Changing a minibinder against a Nocardia abscessus phosphopantetheine-binding protein

The target was a phosphopantetheine-binding protein from Nocardia abscessus.

Target sequence: MKKRTECGVTAAADQNPGNKGVRMSRQLWTEPFEKILRNYLPFLSVDKKLTPEMNLADHGLDSMATVRLLLDLEDAFAVMIPDHLLSVNTFATPAGLWAVIDSLRDADAVQ

Starting binder sequence: SKEELREIVEEIFEEIFEELKRIMLEENEEEDDESREEIEFKILIYLKPFLRPVLDIIEAAAQ

Predicted structure:
Amino acid sequence: MKKRTECGVTAAADQNPGNKGVRMSRQLWTEPFEKILRNYLPFLSVDKKLTPEMNLADHGLDSMATVRLLLDLEDAFAVMIPDHLLSVNTFATPAGLWAVIDSLRDADAVQ
Amino acid sequence: SKEELREIVEEIFEEIFEELKRIMLEENEEEDDESREEIEFKILIYLKPFLRPVLDIIEAAAQ
């Protein structure tokens, strides 16, 4: 199972340090983001990988759960998501939601 | 406990959301799933600024 560690480096099987610290096989988002998001996806198996283009509503994110998810993410990342960034498309996929969170926390990190 | 109060508040908001959804969808008589999702999302955005202060008060009161 070396495919992730071998994407851009050596074929030398069991070692992972050759990665240069690049997250080539990791998700676009952080573990806290995924942990919070999975709490609102009851139809997503814990064994199934959360992918960037997954339809969140198909995995159990309903309208009220969307509000609760939004509030939990704002608390966890210490951000306030402005209304103009909140759209039906924002909550359609994990990638769209993370992109908004990431952009807001990057601004906070500059400060 | 603050967890019990949070659950009660969320249940109340869920009931309010469902009632608003029922009223607005009946008035629009929309059959299109995409239009219904847009209406539901607008209701959620309208309710968000009311829910956050209530949850913050519960956190403070449960101390």

All structures and effects described here came from a computational model and remain plausible but untested predictions.

The first mutant carried E10S and L44D. In the starting binder, Glu10 on the first helix formed a salt bridge with target Arg68, and Leu44 on the second lay against target Ser63 and Val67. Predicted binding was reduced, so the starting design remained the incumbent, the best design so far. The model could not place the mutant reliably. Losing an ion pair and putting a charge beside a valine were both plausible costs.

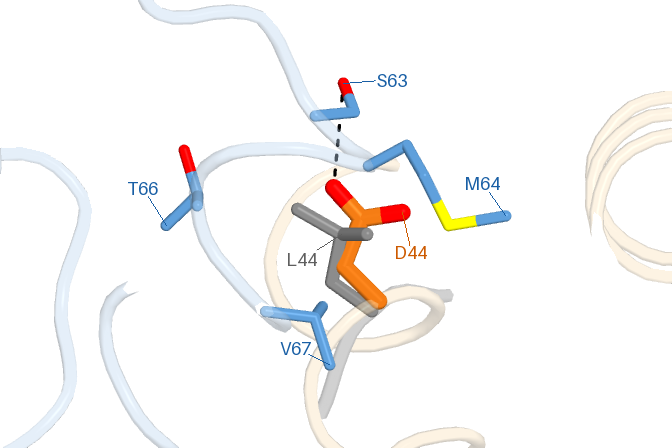
L44D near target Ser63, Met64, Thr66 and Val67, with the old side chain in gray, the new one in orange and target residues in blue. Only one of the repeated predictions is pictured each time, with dashes for its possible hydrogen bonds; the description keeps to bonds found in a majority of the models.

Next came F17M, E38R and R52M. Binder Phe17 rested on target Ser63, Glu38 grazed target Val88, and Arg52 lay against target Leu71 while pairing with Glu74 and Asp75. This mutant was predicted to bind worse. Its position on the target was uncertain, though methionine could not have kept the salt bridges of arginine.

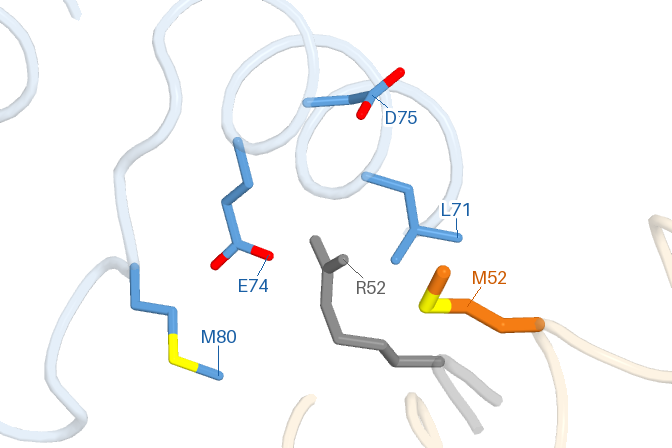
R52M beside target Leu71, Glu74, Asp75 and Met80.

E40D, F41L and I45V each trimmed a side chain on the second helix. Glu40 had no lasting contact, Phe41 covered target Leu86, Ser87, Val88 and Phe91, and Ile45 touched target Leu86. Predicted binding was essentially unchanged, and the incumbent stayed. Without a dependable binding mode, this was weak evidence that smaller residues were tolerated.

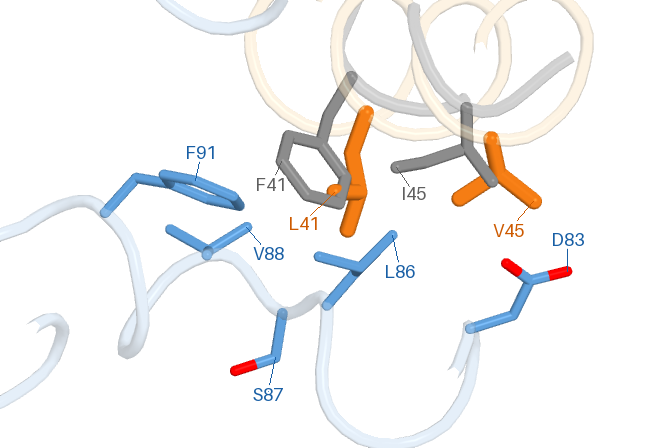
F41L and I45V with target Asp83, Leu86, Ser87, Val88 and Phe91.

I45Y enlarged the binder residue touching target Leu86, while L55S replaced a leucine that had no consistent partner. The pair was expected to hurt. No trustworthy placement emerged, so crowding by the tyrosine was only a guess.

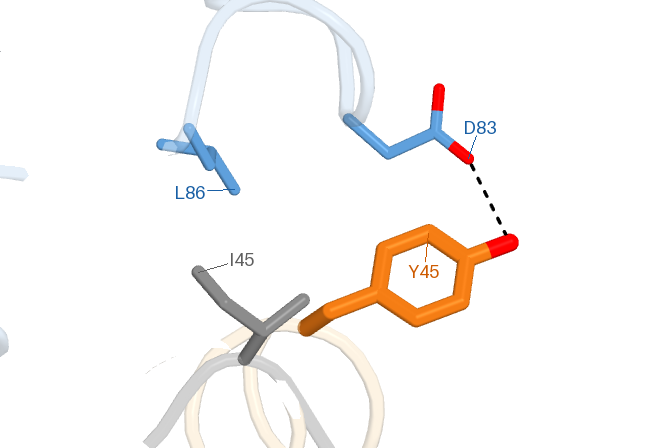
I45Y next to target Asp83 and Leu86.

Another mutant combined E10F, E30P and L44I. Glu10 paired with target Arg68, Glu30 sat in a binder loop without a regular contact, and Leu44 met target Ser63 and Val67. Predicted binding was greatly improved, and this became the incumbent. Phe10 lay against target Arg68 and Leu71, Ile44 touched Val67, and Pro30 stayed free. Binder Glu7 took over the salt bridge to Arg68, Phe41 reached target Thr66, and Lys48 hydrogen-bonded to the backbone of target Ile81, although Lys48 and Arg52 no longer lay against Leu71. The binder seemed to have gained hydrophobic contact while keeping an ion pair, but no single change could be credited.

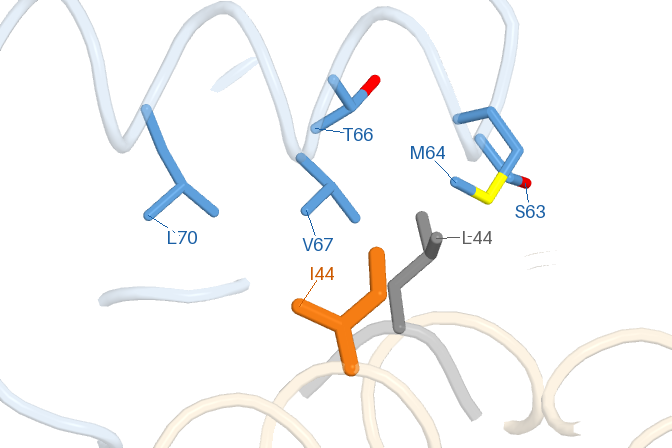
L44I among target Ser63, Met64, Thr66, Val67 and Leu70.

F41I, K48L and R52H followed. Phe41 spanned target Thr66, Leu86, Ser87, Val88 and Phe91. Lys48 touched target Leu70, paired with Glu74 and bonded to the Ile81 backbone, while Arg52 engaged target Glu74, Asp75 and the Leu71 backbone. The mutant was predicted to bind worse. Ile41 retained only Ser87 and Val88, and Leu48 only Leu70. His52 hydrogen-bonded to Glu74 and touched target Met80, which apparently did not repay the lost ring and salt bridges.

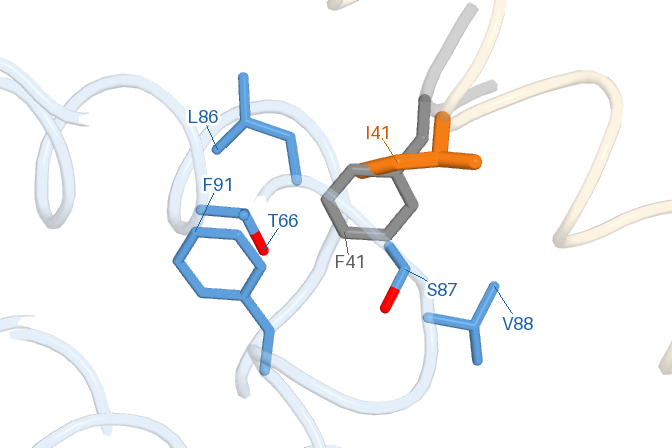
F41I facing target Thr66, Leu86, Ser87, Val88 and Phe91.

R6K, F10Y and I44W were tried together. Arg6 brushed target Asp72, Phe10 lay on target Arg68 and Leu71, and Ile44 met target Val67. Predicted binding fell sharply. Lys6 had no stable partner, Tyr10 kept the phenylalanine's contacts, and Trp44 spread over target Thr66, Val67 and Leu70. Binder Lys48 lost its backbone hydrogen bond, suggesting that the bulky tryptophan may have displaced the second helix.

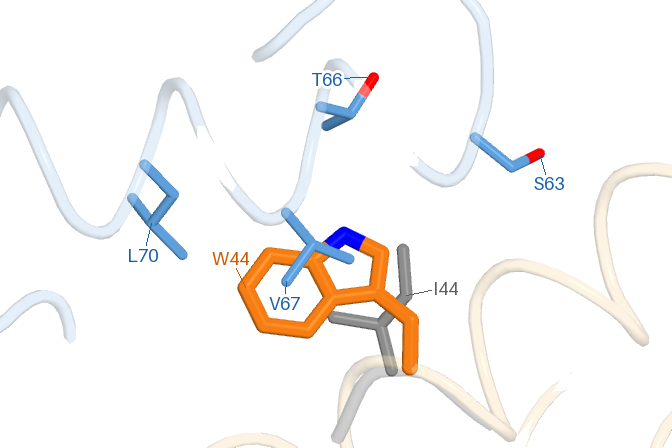
I44W against target Ser63, Thr66, Val67 and Leu70.

F41L was then paired with R52N, altering the ring over target Thr66 and the Leu86 region and the arginine bridging to target Glu74 and Asp75. These changes were expected to hurt badly. Leu41 lost Thr66 and Val88, Asn52 only skimmed target Leu71, and Lys48 again let go of the target backbone. Both replacements were probably too short to cover the same ground.

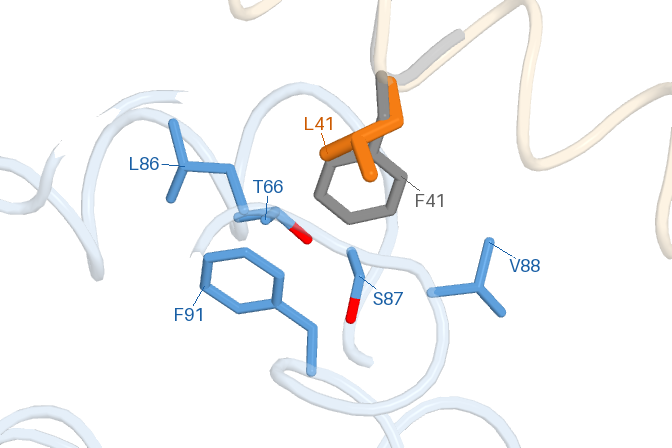
F41L with target Thr66, Leu86, Ser87, Val88 and Phe91.

E7Q, F10G and L51I concerned the binder residues around target Arg68 and Leu71. Glu7 paired with the arginine, Leu51 touched the leucine, and Phe10 contacted both. The result was predicted to bind much worse. Ile51 kept its contact, but Gln7 disengaged and Gly10 hardly reached Arg68, which paired with binder Glu14 instead. Glycine likely left a gap and may also have loosened the helix.

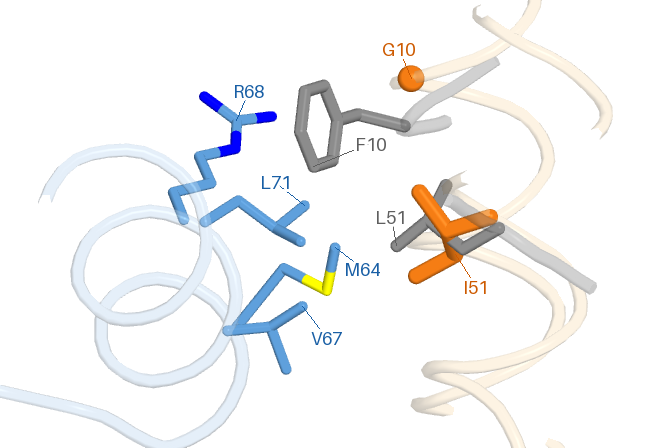
F10G and L51I near target Met64, Val67, Arg68 and Leu71.

In E14Y, F17W and F41Y, three side chains grew. Glu14 touched target Met64, Phe17 touched target Ser63 and Met64, and Phe41 occupied its patch around target Leu86. Predicted binding was reduced. The new residues all kept the same partners, so the contacts did not explain the loss.

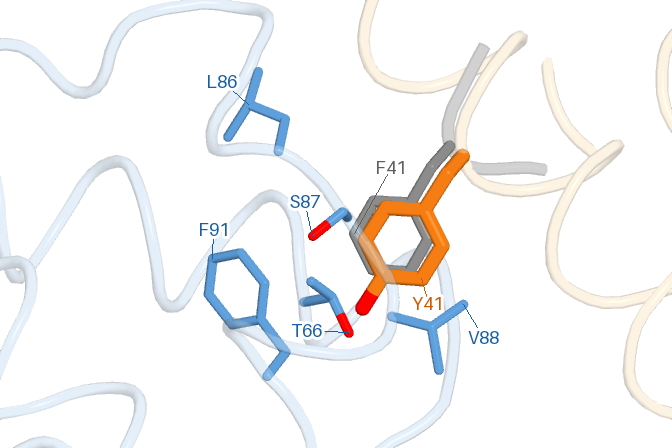
F41Y beside target Thr66, Leu86, Ser87, Val88 and Phe91.

E37A and P53A put alanines into the second helix, where Glu37 leaned on target Val88 and Pro53 had no settled contact. The pair was expected to help, and the mutant became the incumbent. Ala37 only grazed Val88, Ala53 stayed free, and binder Arg6 gained a salt bridge to target Asp72. Replacing proline may have steadied the helix, and removing a charge beside a valine may also have contributed.

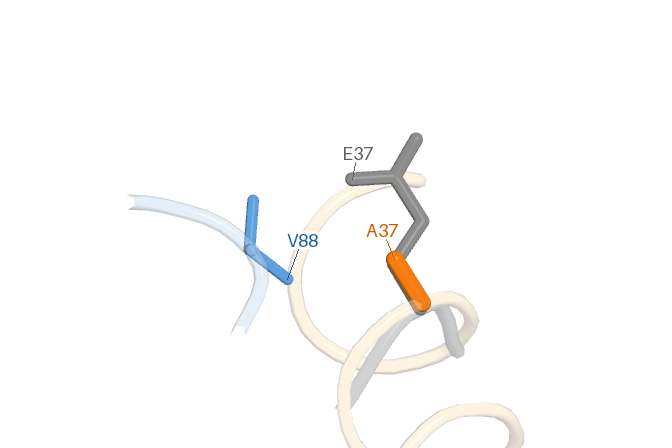
E37A next to target Val88.

The next changes were F13W, E14F and L55F. In the incumbent, Phe13 had no persistent contact, Glu14 lay on target Met64, and Leu55 brushed target Leu71. A large drop in binding was predicted. Trp13 reached target Met64 and Val67, Phe14 touched Met64, and Phe55 touched Leu71, but binder Phe17 lost Met64. The added rings may have competed for limited room around that methionine.

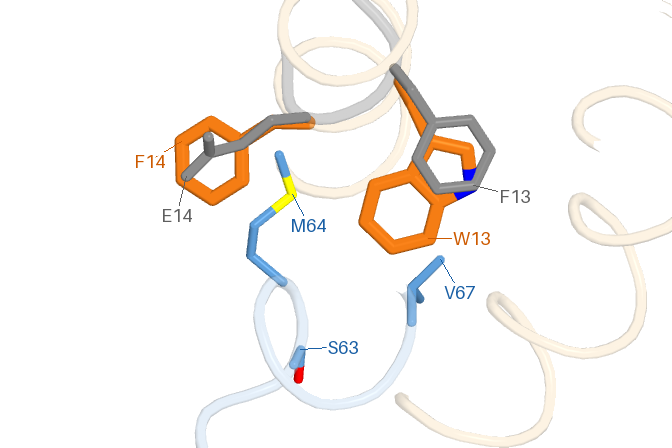
F13W and E14F around target Ser63, Met64 and Val67.

F41Q and R52N put amides in place of the ring covering target Leu86 and Phe91 and the arginine paired with target Glu74 and Asp75. This mutant was predicted to bind far worse, and the model found no convincing way to seat it. Glutamine was probably a poor match for that largely nonpolar patch, though R52N, shared with an earlier large loss, could equally have been responsible.

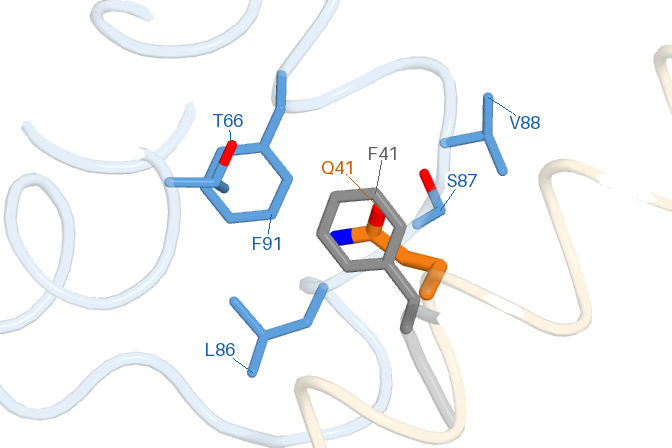
F41Q with target Thr66, Leu86, Ser87, Val88 and Phe91.

F10L and E40P replaced the ring on target Arg68 and Leu71 and a glutamate now hydrogen-bonded to target Ser63. Predicted binding stayed about level, and the incumbent was kept. Leu10 retained only Arg68, and Pro40 rested against Ser63. Binder Lys21 bonded to that serine and Glu38 engaged target Val88, perhaps offsetting the losses.

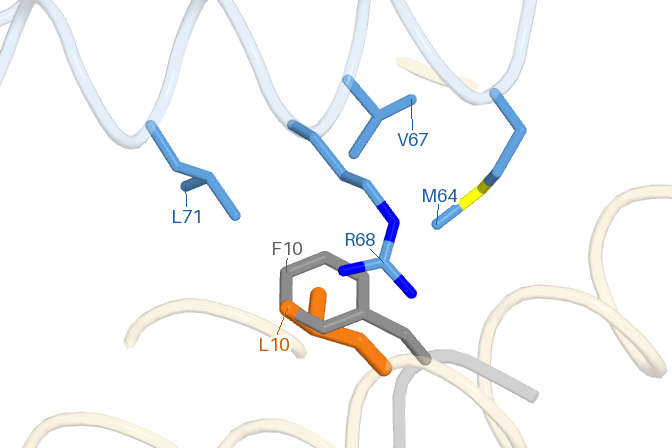
F10L near target Met64, Val67, Arg68 and Leu71.

R52Y and V54A came next. Arg52 formed salt bridges with target Glu74 and Asp75, while Val54 had no regular partner. The mutant was predicted to bind better and took over as incumbent. Tyr52 lay against target Leu71 and Met80 and hydrogen-bonded to Glu74, while Ala54 remained free. Binder Lys48 left target Leu70 and Glu74 to pair with Asp83, and Arg6 lost its salt bridge. Tyrosine plausibly suited this mixed surface by offering both a nonpolar ring and a hydroxyl, although V54A was not tested separately.

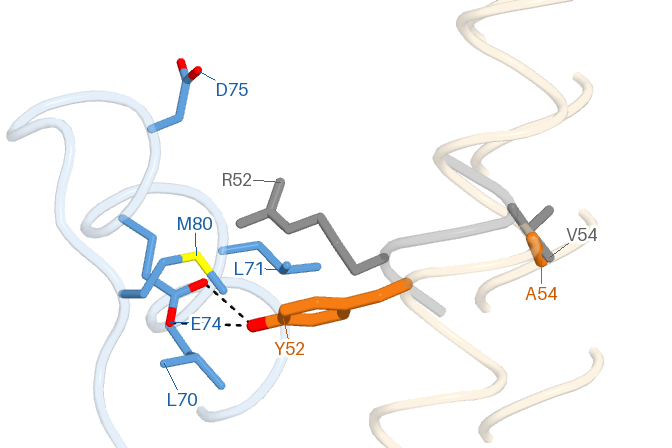
R52Y among target Leu70, Leu71, Glu74, Asp75 and Met80.

A37G, E38K and I45F were then combined. Ala37 skimmed target Val88, Glu38 lay against that valine and bonded to its backbone, and Ile45 touched target Asp83 and Leu86. Predicted binding was strongly reduced. Gly37 and Phe45 kept those partners, but Lys38 lost Val88 and binder Lys48 switched from Asp83 back to Glu74. The missing hydrogen bond, a more flexible helix or crowding by the ring could each have contributed.

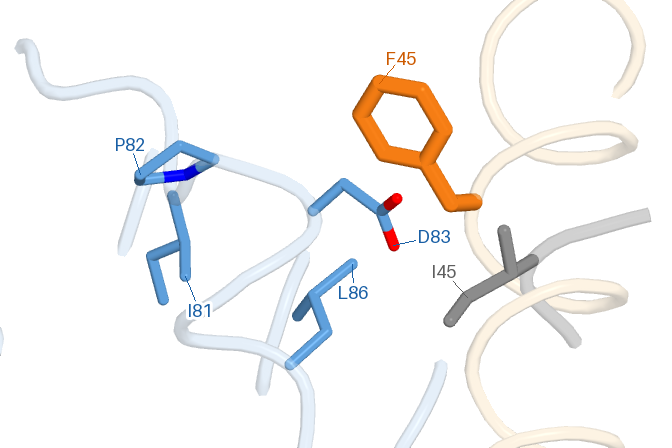
I45F beside target Ile81, Pro82, Asp83 and Leu86.

Another mutant carried E34W, K48R and A62F. Glu34 made only glancing contact with target Val88, Lys48 held target Asp83 and the Ile81 backbone, and Ala62 had no stable partner. Predicted binding was improved, making this the incumbent. Trp34 settled on Val88, while Phe62 stayed free. Arg48 kept the backbone bond, touched target Leu86 and paired with both Glu74 and Asp83. Its broad guanidinium group apparently spanned acids that lysine had reached one at a time, though the gain belonged to the changes together.

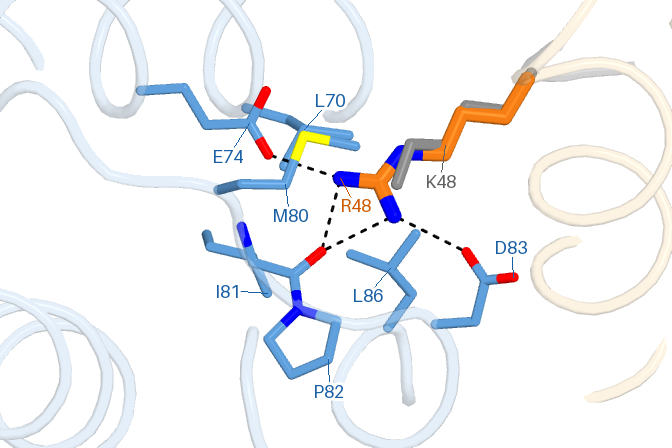
K48R with target Leu70, Glu74, Met80, Ile81, Pro82, Asp83 and Leu86.

E14L and Y52W replaced the glutamate on target Met64 and the tyrosine that touched target Leu71 and Met80 and bonded to Glu74. They were expected to hurt considerably. Leu14 spread onto target Val67 and Arg68, while binder Phe10 lost Arg68. Trp52 still touched Glu74 and Met80 but gave up Leu71 and the hydrogen bond, suggesting that a ring alone was not enough there.

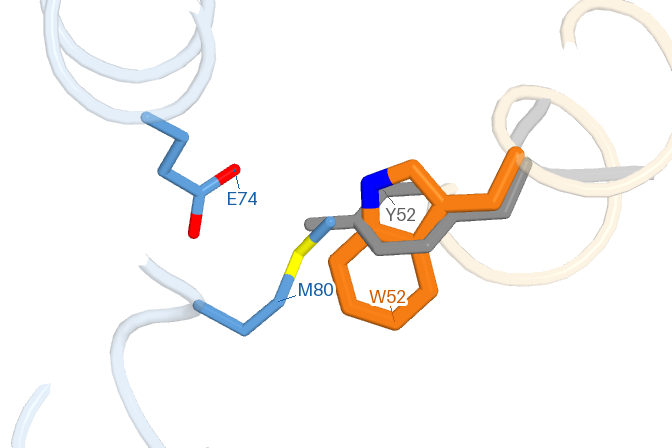
Y52W near target Glu74 and Met80, with the old binder superimposed on the new pose.

The best design overall was the incumbent carrying E10F, E30P, E34W, E37A, L44I, K48R, R52Y, P53A, V54A and A62F. It was predicted to bind far better than the start, with a confidently modelled interface.

Final binder sequence: SKEELREIVFEIFEEIFEELKRIMLEENEPEDDWSRAEIEFKIIIYLRPFLYAALDIIEAAFQ

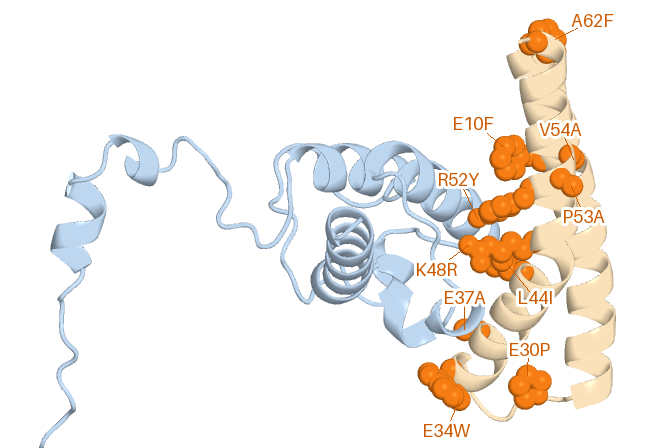
The final complex, with the target in pale blue, the binder in pale orange and side chains that differ from the start as orange spheres.

Against this target, the predictions favored a hydrophobic core with well-placed polar partners around it, though every change was judged in combination with others. On the binder's first helix, that meant phenylalanine or perhaps leucine at position 10 against target Arg68, Glu7 to pair with that arginine, and Phe13, Glu14 and Phe17 around target Met64. On the second, it meant Phe41 over target Thr66, Leu86, Ser87, Val88 and Phe91, compact isoleucines at 44 and 45, and Trp34 and Glu38 at target Val88. The target's acidic edge was best matched by Arg48 between Glu74 and Asp83, and by Tyr52 bonding to Glu74 while covering Leu71 and Met80.

The predictions disfavored mutants with rings at binder positions 44 or 45, large nonpolar replacements at 14, positive charge at 38, or glycine in the contacting helices. No replacement for Phe41 appeared in an improved mutant, and neither short polar residues nor methionine or tryptophan did so at 52. Adding bulk often created new contacts while predicted binding fell, so the changes to favor were those that fitted the available space and left nearby polar groups with partners.